Substitutions in a nanobody against a dinitrogenase iron-molybdenum cofactor biosynthesis protein

The surface this nanobody covers is a largely helical patch, with an adjoining loop, on a bacterial dinitrogenase iron-molybdenum cofactor biosynthesis protein. It mixes aromatic, aliphatic and charged side chains.

Target sequence: MREKRVLIPIFREEVHPRFDRAGEILVVAFSGDGQPLERKILLLAQPSADEICDHVLRERITHVICGAIEEEYYHYLRWKRIDVLDFVAGPFEEVLARFTRGEAKSGDVLFARKDVHE

Starting nanobody sequence: AVQLQASGGGFVQPGGSLRLSCAASGFTISTFVIGWFRQAPGKEREFVSYIFVKLGITYYEDSVKGRFTISRDNSKNTVYLQMNSLRAEDTATYYCAAATPGNGSEDDYDYWGQGTQVTVSS

This is the structural model for those sequences.
Amino acid sequence: MREKRVLIPIFREEVHPRFDRAGEILVVAFSGDGQPLERKILLLAQPSADEICDHVLRERITHVICGAIEEEYYHYLRWKRIDVLDFVAGPFEEVLARFTRGEAKSGDVLFARKDVHE
Amino acid sequence: AVQLQASGGGFVQPGGSLRLSCAASGFTISTFVIGWFRQAPGKEREFVSYIFVKLGITYYEDSVKGRFTISRDNSKNTVYLQMNSLRAEDTATYYCAAATPGNGSEDDYDYWGQGTQVTVSS
């Protein structure tokens, strides 16, 4: 199984609602069996979809998990063979937990405590 | 009918410059990726550069970075490759190709033009 490298545009503890408006990106690498290998937060000089796409290449990202993303950037990432999970909302820790179990999907809306909304 | 026509090749001395054109007909380049490739006799075709036309994102093979510049003119439905500081090893037939980003990836171009010869020789 191959290493997975995930990039998430973030705001505070959550997936940023807009790919192009994030000032920080979280990069997390996992082994093929889901063990964490590396984790870091990169600060952007300014929000920029172009800069995030540059980091995708530099960090050898395999998966992007984000909120809303413009169609053109979605297609660019797919052109580079990056798997994109878009329209994801909620705490990025919950998103990562689902990702390591193979359960994360585009459109996921997650909460820190699920029973609060039942 | 989708067509790409590469042109602008010729003979040039080392250190010289040429500008290649890739004119498209039958489709509008604005939502496509346009790539340049080259093939020297007896060698496999190699990637040179691409432009993701709508975003203006460009990418270059390491051996041409800093010497070649890919650009677009949407009004003429044409992509250009400006080649500066040409070297003997740049001698090849140059081809342009187009891909629809949603249907393919960087290694998978759908449409290919006929090539144009570039010869760099003293």

Residues are numbered sequentially along each chain, not by an antibody scheme. Every structure here is computed, and every outcome comes from comparing predicted interfaces rather than from measurement. Each mutant is made from the current lead, the best design so far, and judged against it. Substitutions are always in the nanobody, whose binding loops are CDR1, CDR2 and CDR3.

The first mutant has aspartate in place of both Gly104 and Ser105 in CDR3. Due to this pair, the predicted interaction is undermined. Neither the starting design nor the mutant can be placed reliably on the target, so contacts cannot explain the difference. The starting design remains the current lead.

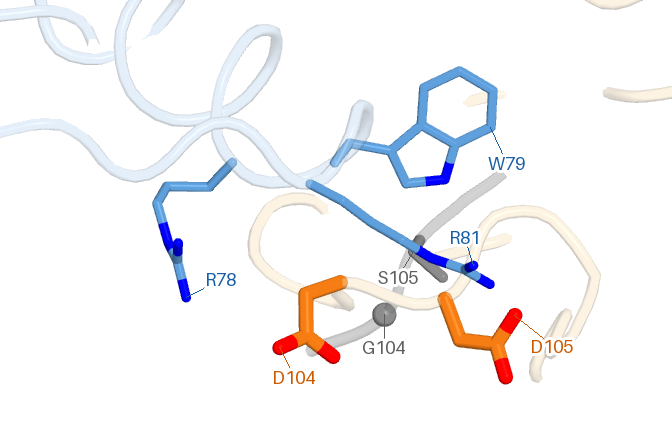
Aspartate in place of Gly104 and Ser105, with old side chains gray, new ones orange, and target Arg78, Trp79 and Arg81 blue. The close-ups each come from a single predicted structure, whose polar contacts are dashed; the text follows the consensus of the predictions, so the two can differ.

With aspartate in place of Ser105 alone, the modelled interaction gains strength over the current lead. The nanobody now takes a defined position, where Asp105 lies against target Trp79 and Arg81, with a backbone hydrogen bond to the tryptophan and a salt bridge to the arginine. Pairing opposite charges plausibly anchors the loop. Asp105 is carried forward, and the comparison points to Asp104 as the previous mutant's liability.

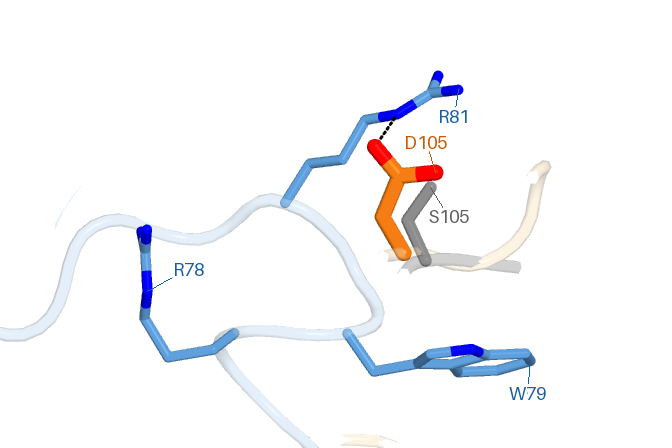
Aspartate in place of Ser105, with target Arg78, Trp79 and Arg81.

In the mutant with isoleucine in place of Asp105, predicted recognition of the target is poorer. Isoleucine still touches target Arg81 but cannot pair with its charge. The contacts with target Trp79 go, as does the packing of nanobody Tyr50 against target Tyr76. Hydrophobic bulk appears to be no replacement for the carboxylate, so Asp105 stays.

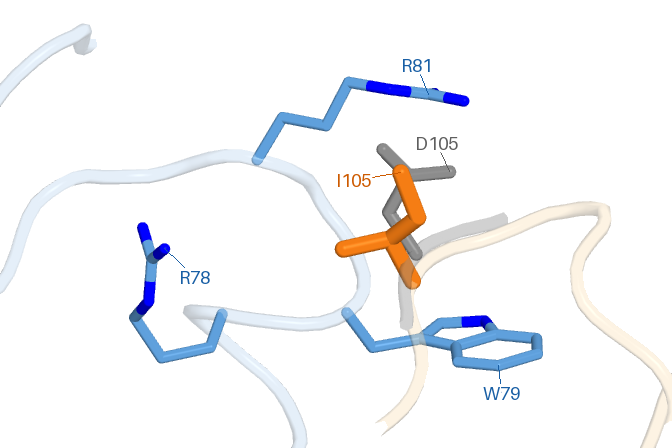
Isoleucine in place of Asp105, with target Arg78, Trp79 and Arg81.

As a result of isoleucine in place of Leu55 in CDR2 and arginine in place of Gly102 in CDR3, predicted affinity increases. Ile55 keeps leucine's contacts with target Glu72 and Tyr73 and also reaches Tyr76. Where glycine only grazes target His75, Arg102 rests against it and Glu71, hydrogen bonding to the histidine and forming a salt bridge with the glutamate. Nanobody Ile57 gains contact with target Cys53, while nanobody Phe52 leaves His75. Either substitution could account for the gain, and both enter the current lead.

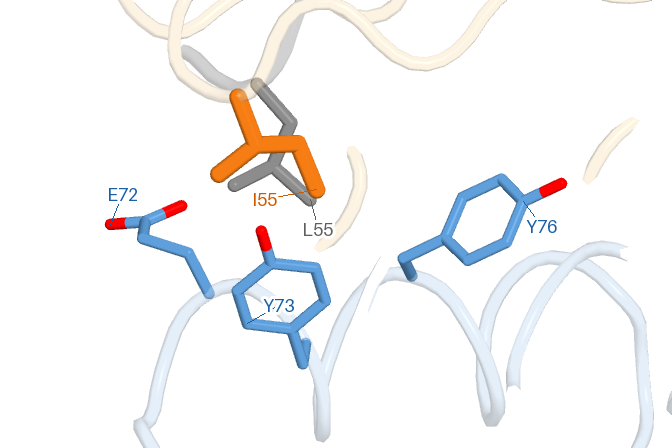
Isoleucine in place of Leu55, with target Glu72, Tyr73 and Tyr76.

If leucine is put in place of Ile57 and asparagine in place of Gly104, binding is expected to be much poorer. In the current lead, Ile57 nestles against target Cys53, Tyr73 and Tyr76, and Gly104 just brushes target Trp79. The mutant has no dependable placement and is dropped. Altered branching at 57 or lost flexibility at 104 could be responsible.

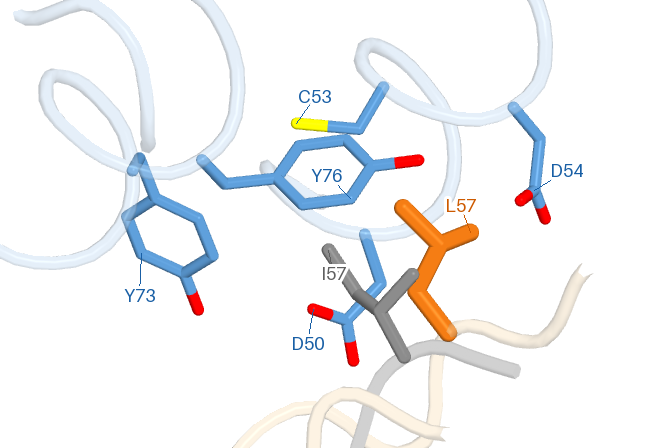
Leucine in place of Ile57, with target Asp50, Cys53, Asp54, Tyr73 and Tyr76.

With glycine in place of Asp105 and aspartate in place of Glu106, computed affinity stands below that of the current lead. Glu106 lies against target Trp79 and Lys80, sharing a backbone-to-backbone hydrogen bond with the former and a salt bridge with the latter. The shorter Asp106 only hydrogen bonds to Trp79, and Gly105 scarcely meets that residue, so the salt bridges to target Lys80 and Arg81 vanish. Nanobody Tyr50 also leaves target Tyr76, and nanobody Pro101 leaves Trp79 as Phe52 gains it. The lost charge pairs probably matter, and neither substitution is kept.

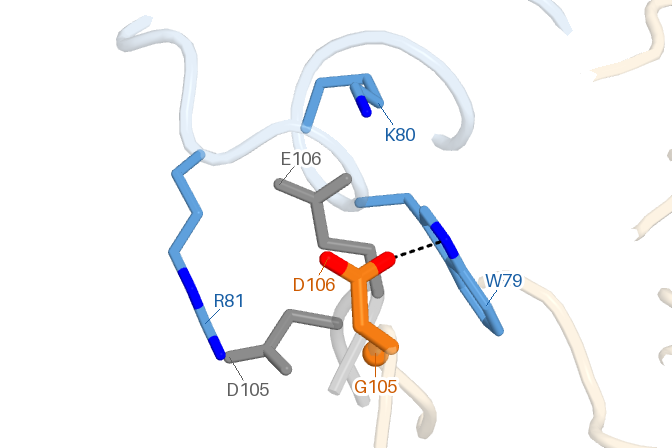
Glycine in place of Asp105 and aspartate in place of Glu106, with target Trp79, Lys80 and Arg81.

Due to arginine in place of Lys54 and valine in place of Pro101, the predicted interaction is severely undermined. Lys54 forms a salt bridge with target Glu72, and Pro101 sits against target His75 and Trp79, whereas the mutant's position is uncertain. Arginine keeps the charge but changes its geometry, and valine lacks proline's backbone constraint. Either might disturb the fit, and both are discarded.

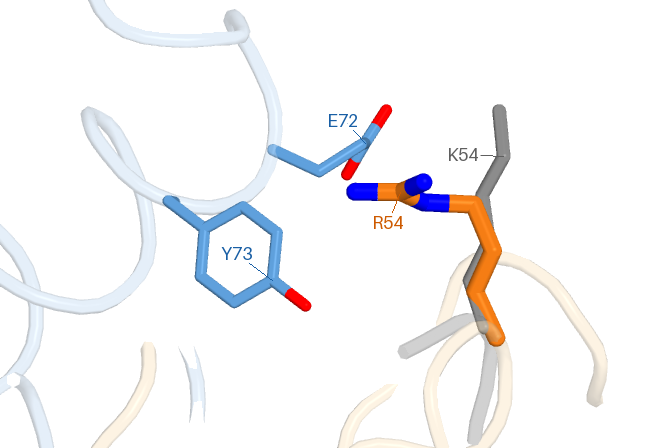
Arginine in place of Lys54, overlaid on the current lead's pose, with target Glu72 and Tyr73.

With aspartate in place of Gly104 alone, the modelled interaction loses much strength against the current lead. Glycine only skims target Trp79, yet the mutant has no convincing arrangement on the target. The loop may need glycine's small size or backbone freedom, which would fit every mutant with aspartate or asparagine here. Gly104 stays.

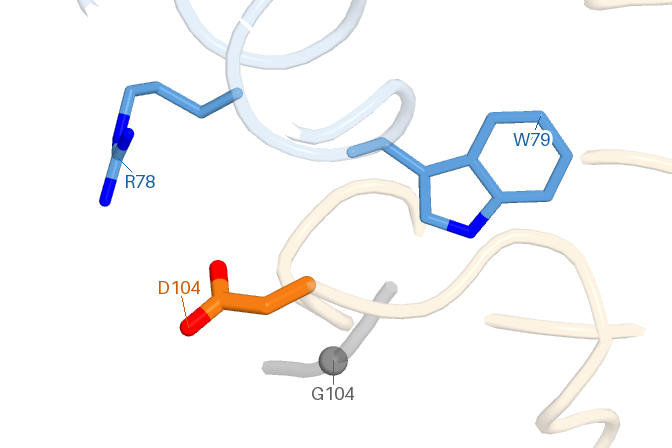
Aspartate in place of Gly104, overlaid on the current lead's pose, with target Arg78 and Trp79.

In the mutant with serine in place of Asn103, predicted recognition is far poorer. Neither side chain has a lasting contact with the target. Elsewhere, nanobody Tyr50 loses its hydrogen bond to target Tyr76, and target Trp79 loses its packing with Pro101 and backbone hydrogen bond with Asp105, though it gains contact with nanobody Phe52. Asn103 may therefore help shape CDR3, and it is retained.

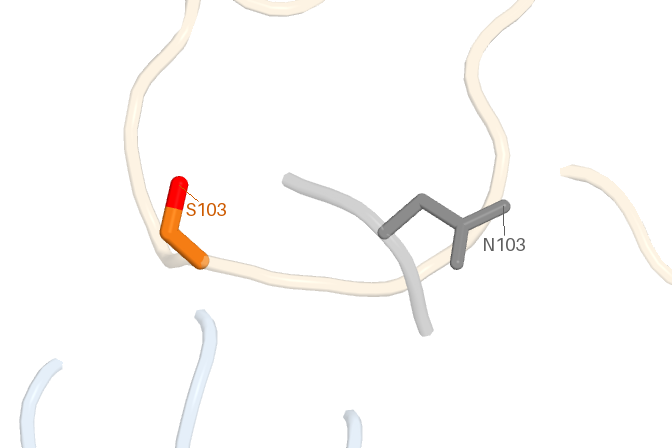
Serine in place of Asn103, with the earlier nanobody overlaid on the mutant's pose.

As a result of valine in place of Ile55, predicted affinity decreases sharply. Ile55 touches target Glu72, Tyr73 and Tyr76, while the mutant cannot be positioned with confidence. Valine has the same branching but one carbon fewer than isoleucine or the original leucine, suggesting that reach matters here. Ile55 stays.

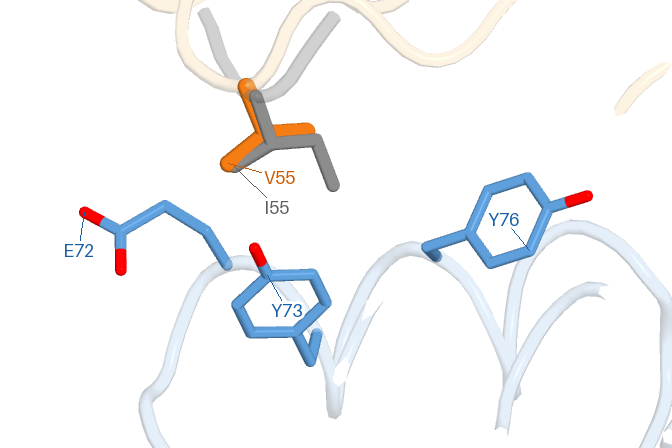
Valine in place of Ile55, with target Glu72, Tyr73 and Tyr76.

If glutamine is put in place of Tyr50 and leucine in place of Pro101, binding is expected to be far poorer. Tyr50 hydrogen bonds to target Tyr76 and leans against it and Trp79, while Pro101 meets target His75 and Trp79. No reliable complex emerges for the mutant, which is set aside. Flexible chains may suit this aromatic surface less well than rings, but neither substitution can be singled out.

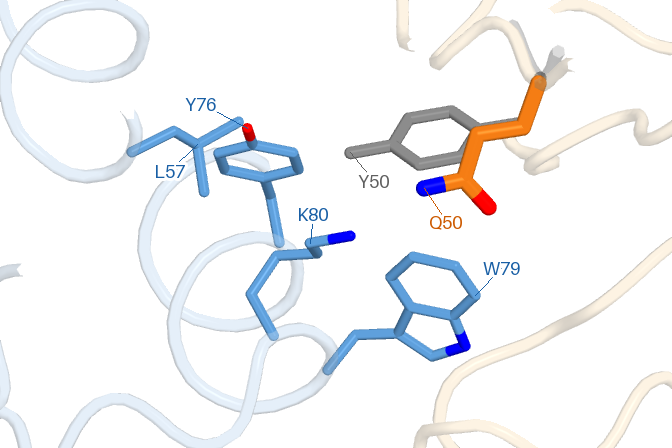
Glutamine in place of Tyr50, with target Leu57, Tyr76, Trp79 and Lys80.

With tryptophan in place of Tyr50, computed affinity stands far below that of the current lead. The nanobody's placement again becomes uncertain. Tryptophan is aromatic, but it lacks tyrosine's hydroxyl, and its larger ring system may not fit beside target Tyr76 and Trp79. Tyr50 is kept.

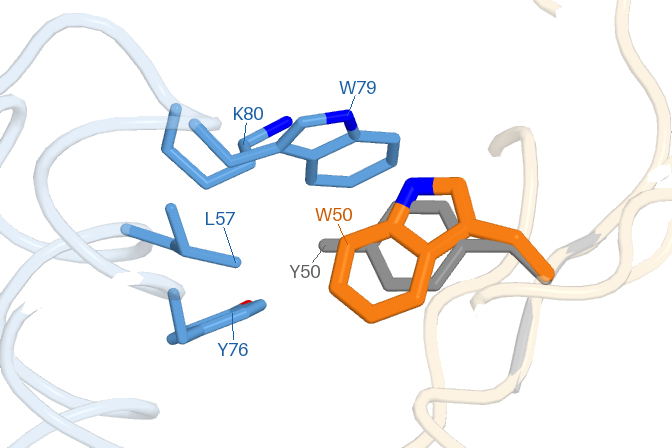
Tryptophan in place of Tyr50, overlaid on the current lead's pose, with target Leu57, Tyr76, Trp79 and Lys80.

Due to aspartate in place of Thr100 in CDR3, the predicted interaction is reinforced. Neither residue touches the target consistently, although nanobody Phe52 regains contact with target His75. Direct contacts at position 100 do not explain the gain, which may reflect a change in loop shape. Asp100 joins the current lead.

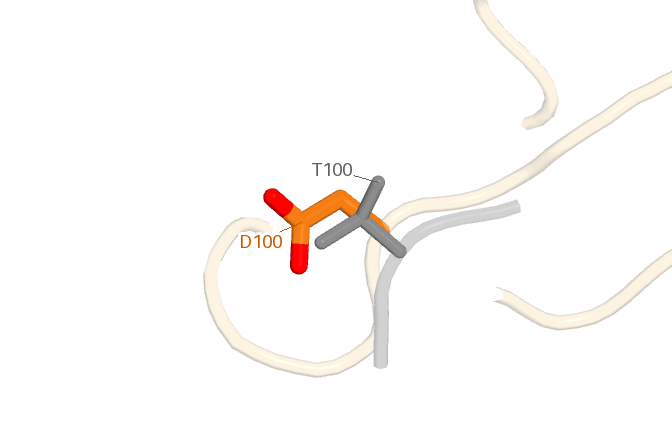
Aspartate in place of Thr100 in the nanobody.

With valine in place of Ile57, the modelled interaction loses strength against the current lead. Isoleucine spans target Cys53, Tyr73 and Tyr76, but valine reaches only Tyr76. The smaller side chain probably leaves this hydrophobic patch underfilled, so Ile57 stays.

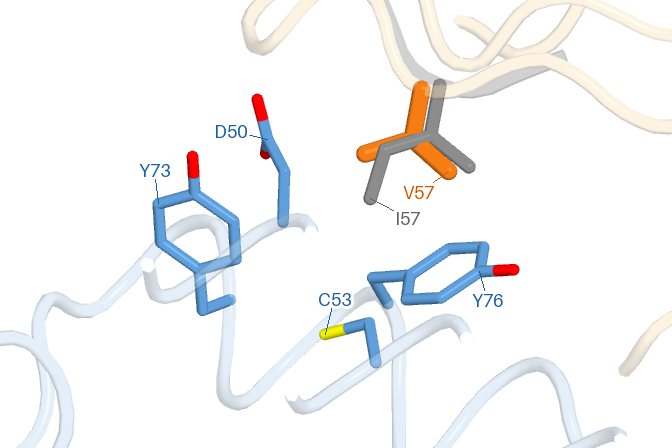
Valine in place of Ile57, with target Asp50, Cys53, Tyr73 and Tyr76.

In the mutant with glutamate in place of Phe52 and phenylalanine in place of Glu106, predicted recognition is much poorer. In the current lead, Phe52 lies against target His75, Tyr76 and Trp79, and Glu106 forms salt bridges with both Lys80 and Arg81 of the target. The mutant finds no well-defined position and is dropped. Putting a charge among aromatic rings and removing one beside basic residues could each be costly.

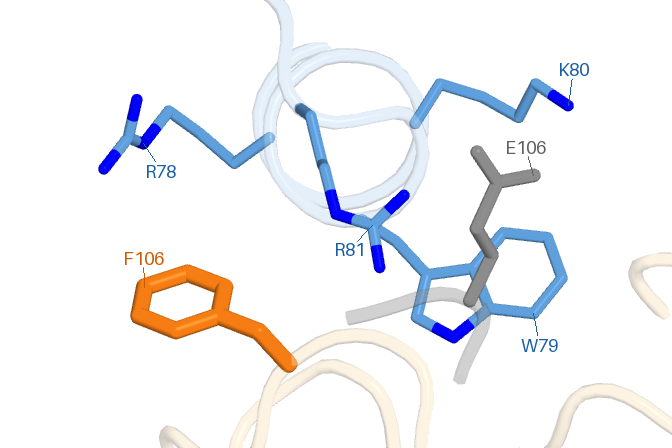
Phenylalanine in place of Glu106, overlaid on the current lead's pose, with target Arg78, Trp79, Lys80 and Arg81.

As a result of tyrosine in place of Val33 in CDR1 and leucine in place of Tyr59 in CDR2, predicted affinity decreases greatly. Val33 contacts target Trp79 and Tyr59 covers target Leu57, but the mutant's placement is too uncertain to read. Crowding at Trp79 and lost coverage of Leu57 are both possible causes. Neither substitution is kept.

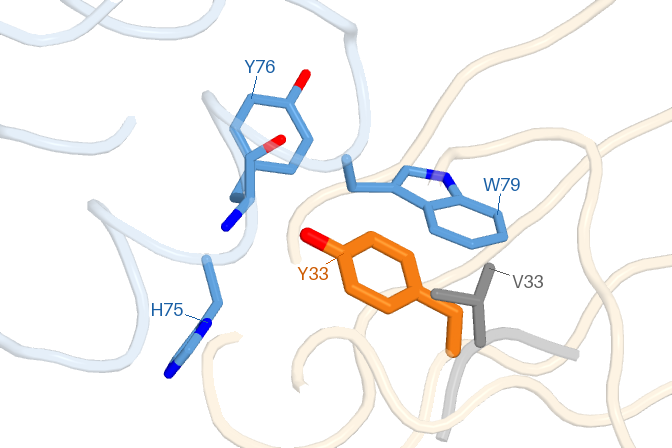
Tyrosine in place of Val33, with target His75, Tyr76 and Trp79.

The best design overall has isoleucine in place of Leu55, aspartate in place of Thr100, arginine in place of Gly102 and aspartate in place of Ser105. It is predicted to bind far better than the starting nanobody, with a confidently modelled interface.

Final nanobody sequence: AVQLQASGGGFVQPGGSLRLSCAASGFTISTFVIGWFRQAPGKEREFVSYIFVKIGITYYEDSVKGRFTISRDNSKNTVYLQMNSLRAEDTATYYCAAADPRNGDEDDYDYWGQGTQVTVSS

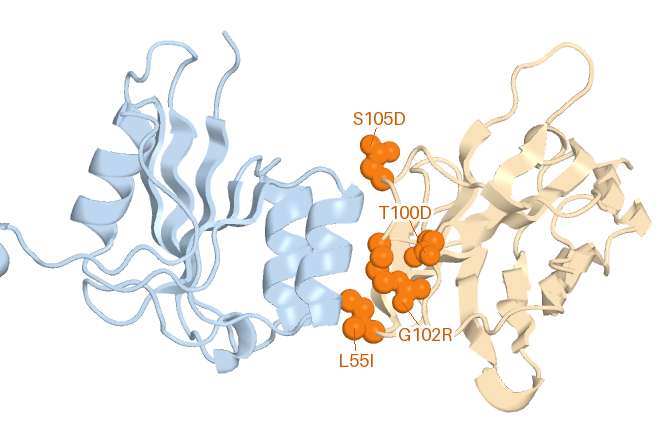
The final complex, with the target pale blue, the nanobody pale orange and side chains that differ from the start as orange spheres.

The predictions favor a binder that surrounds the target's aromatic residues and answers the neighboring positive charges. Target Trp79 is central, met by nanobody Val33, Tyr50, Phe52, Ala99, Pro101 and Tyr109, with backbone hydrogen bonds involving positions 105 and 106. Acidic side chains suit positions 105 to 107, which all pair with target Arg81, while Glu106 also pairs with target Lys80. In CDR2, isoleucine is favored at 55 and 57 against target Tyr73 and Tyr76, and tyrosine at 50 combines packing with a hydrogen bond. Nanobody Lys54, Tyr59 and Arg102 cover target Glu72, Leu57 and His75 respectively, though the earlier salt bridges of Lys54 and Arg102 are absent from the final model.

The predictions also favor Asp100, Asn103 and Gly104 in CDR3, despite little or no target contact. They argue against valine at 55 or 57, tryptophan at 50, serine at 103, aspartate at 104 and isoleucine at 105. Replacing Val33, Phe52, Lys54, Tyr59, Pro101 or Glu106 also calls for caution, although that evidence comes only from paired substitutions.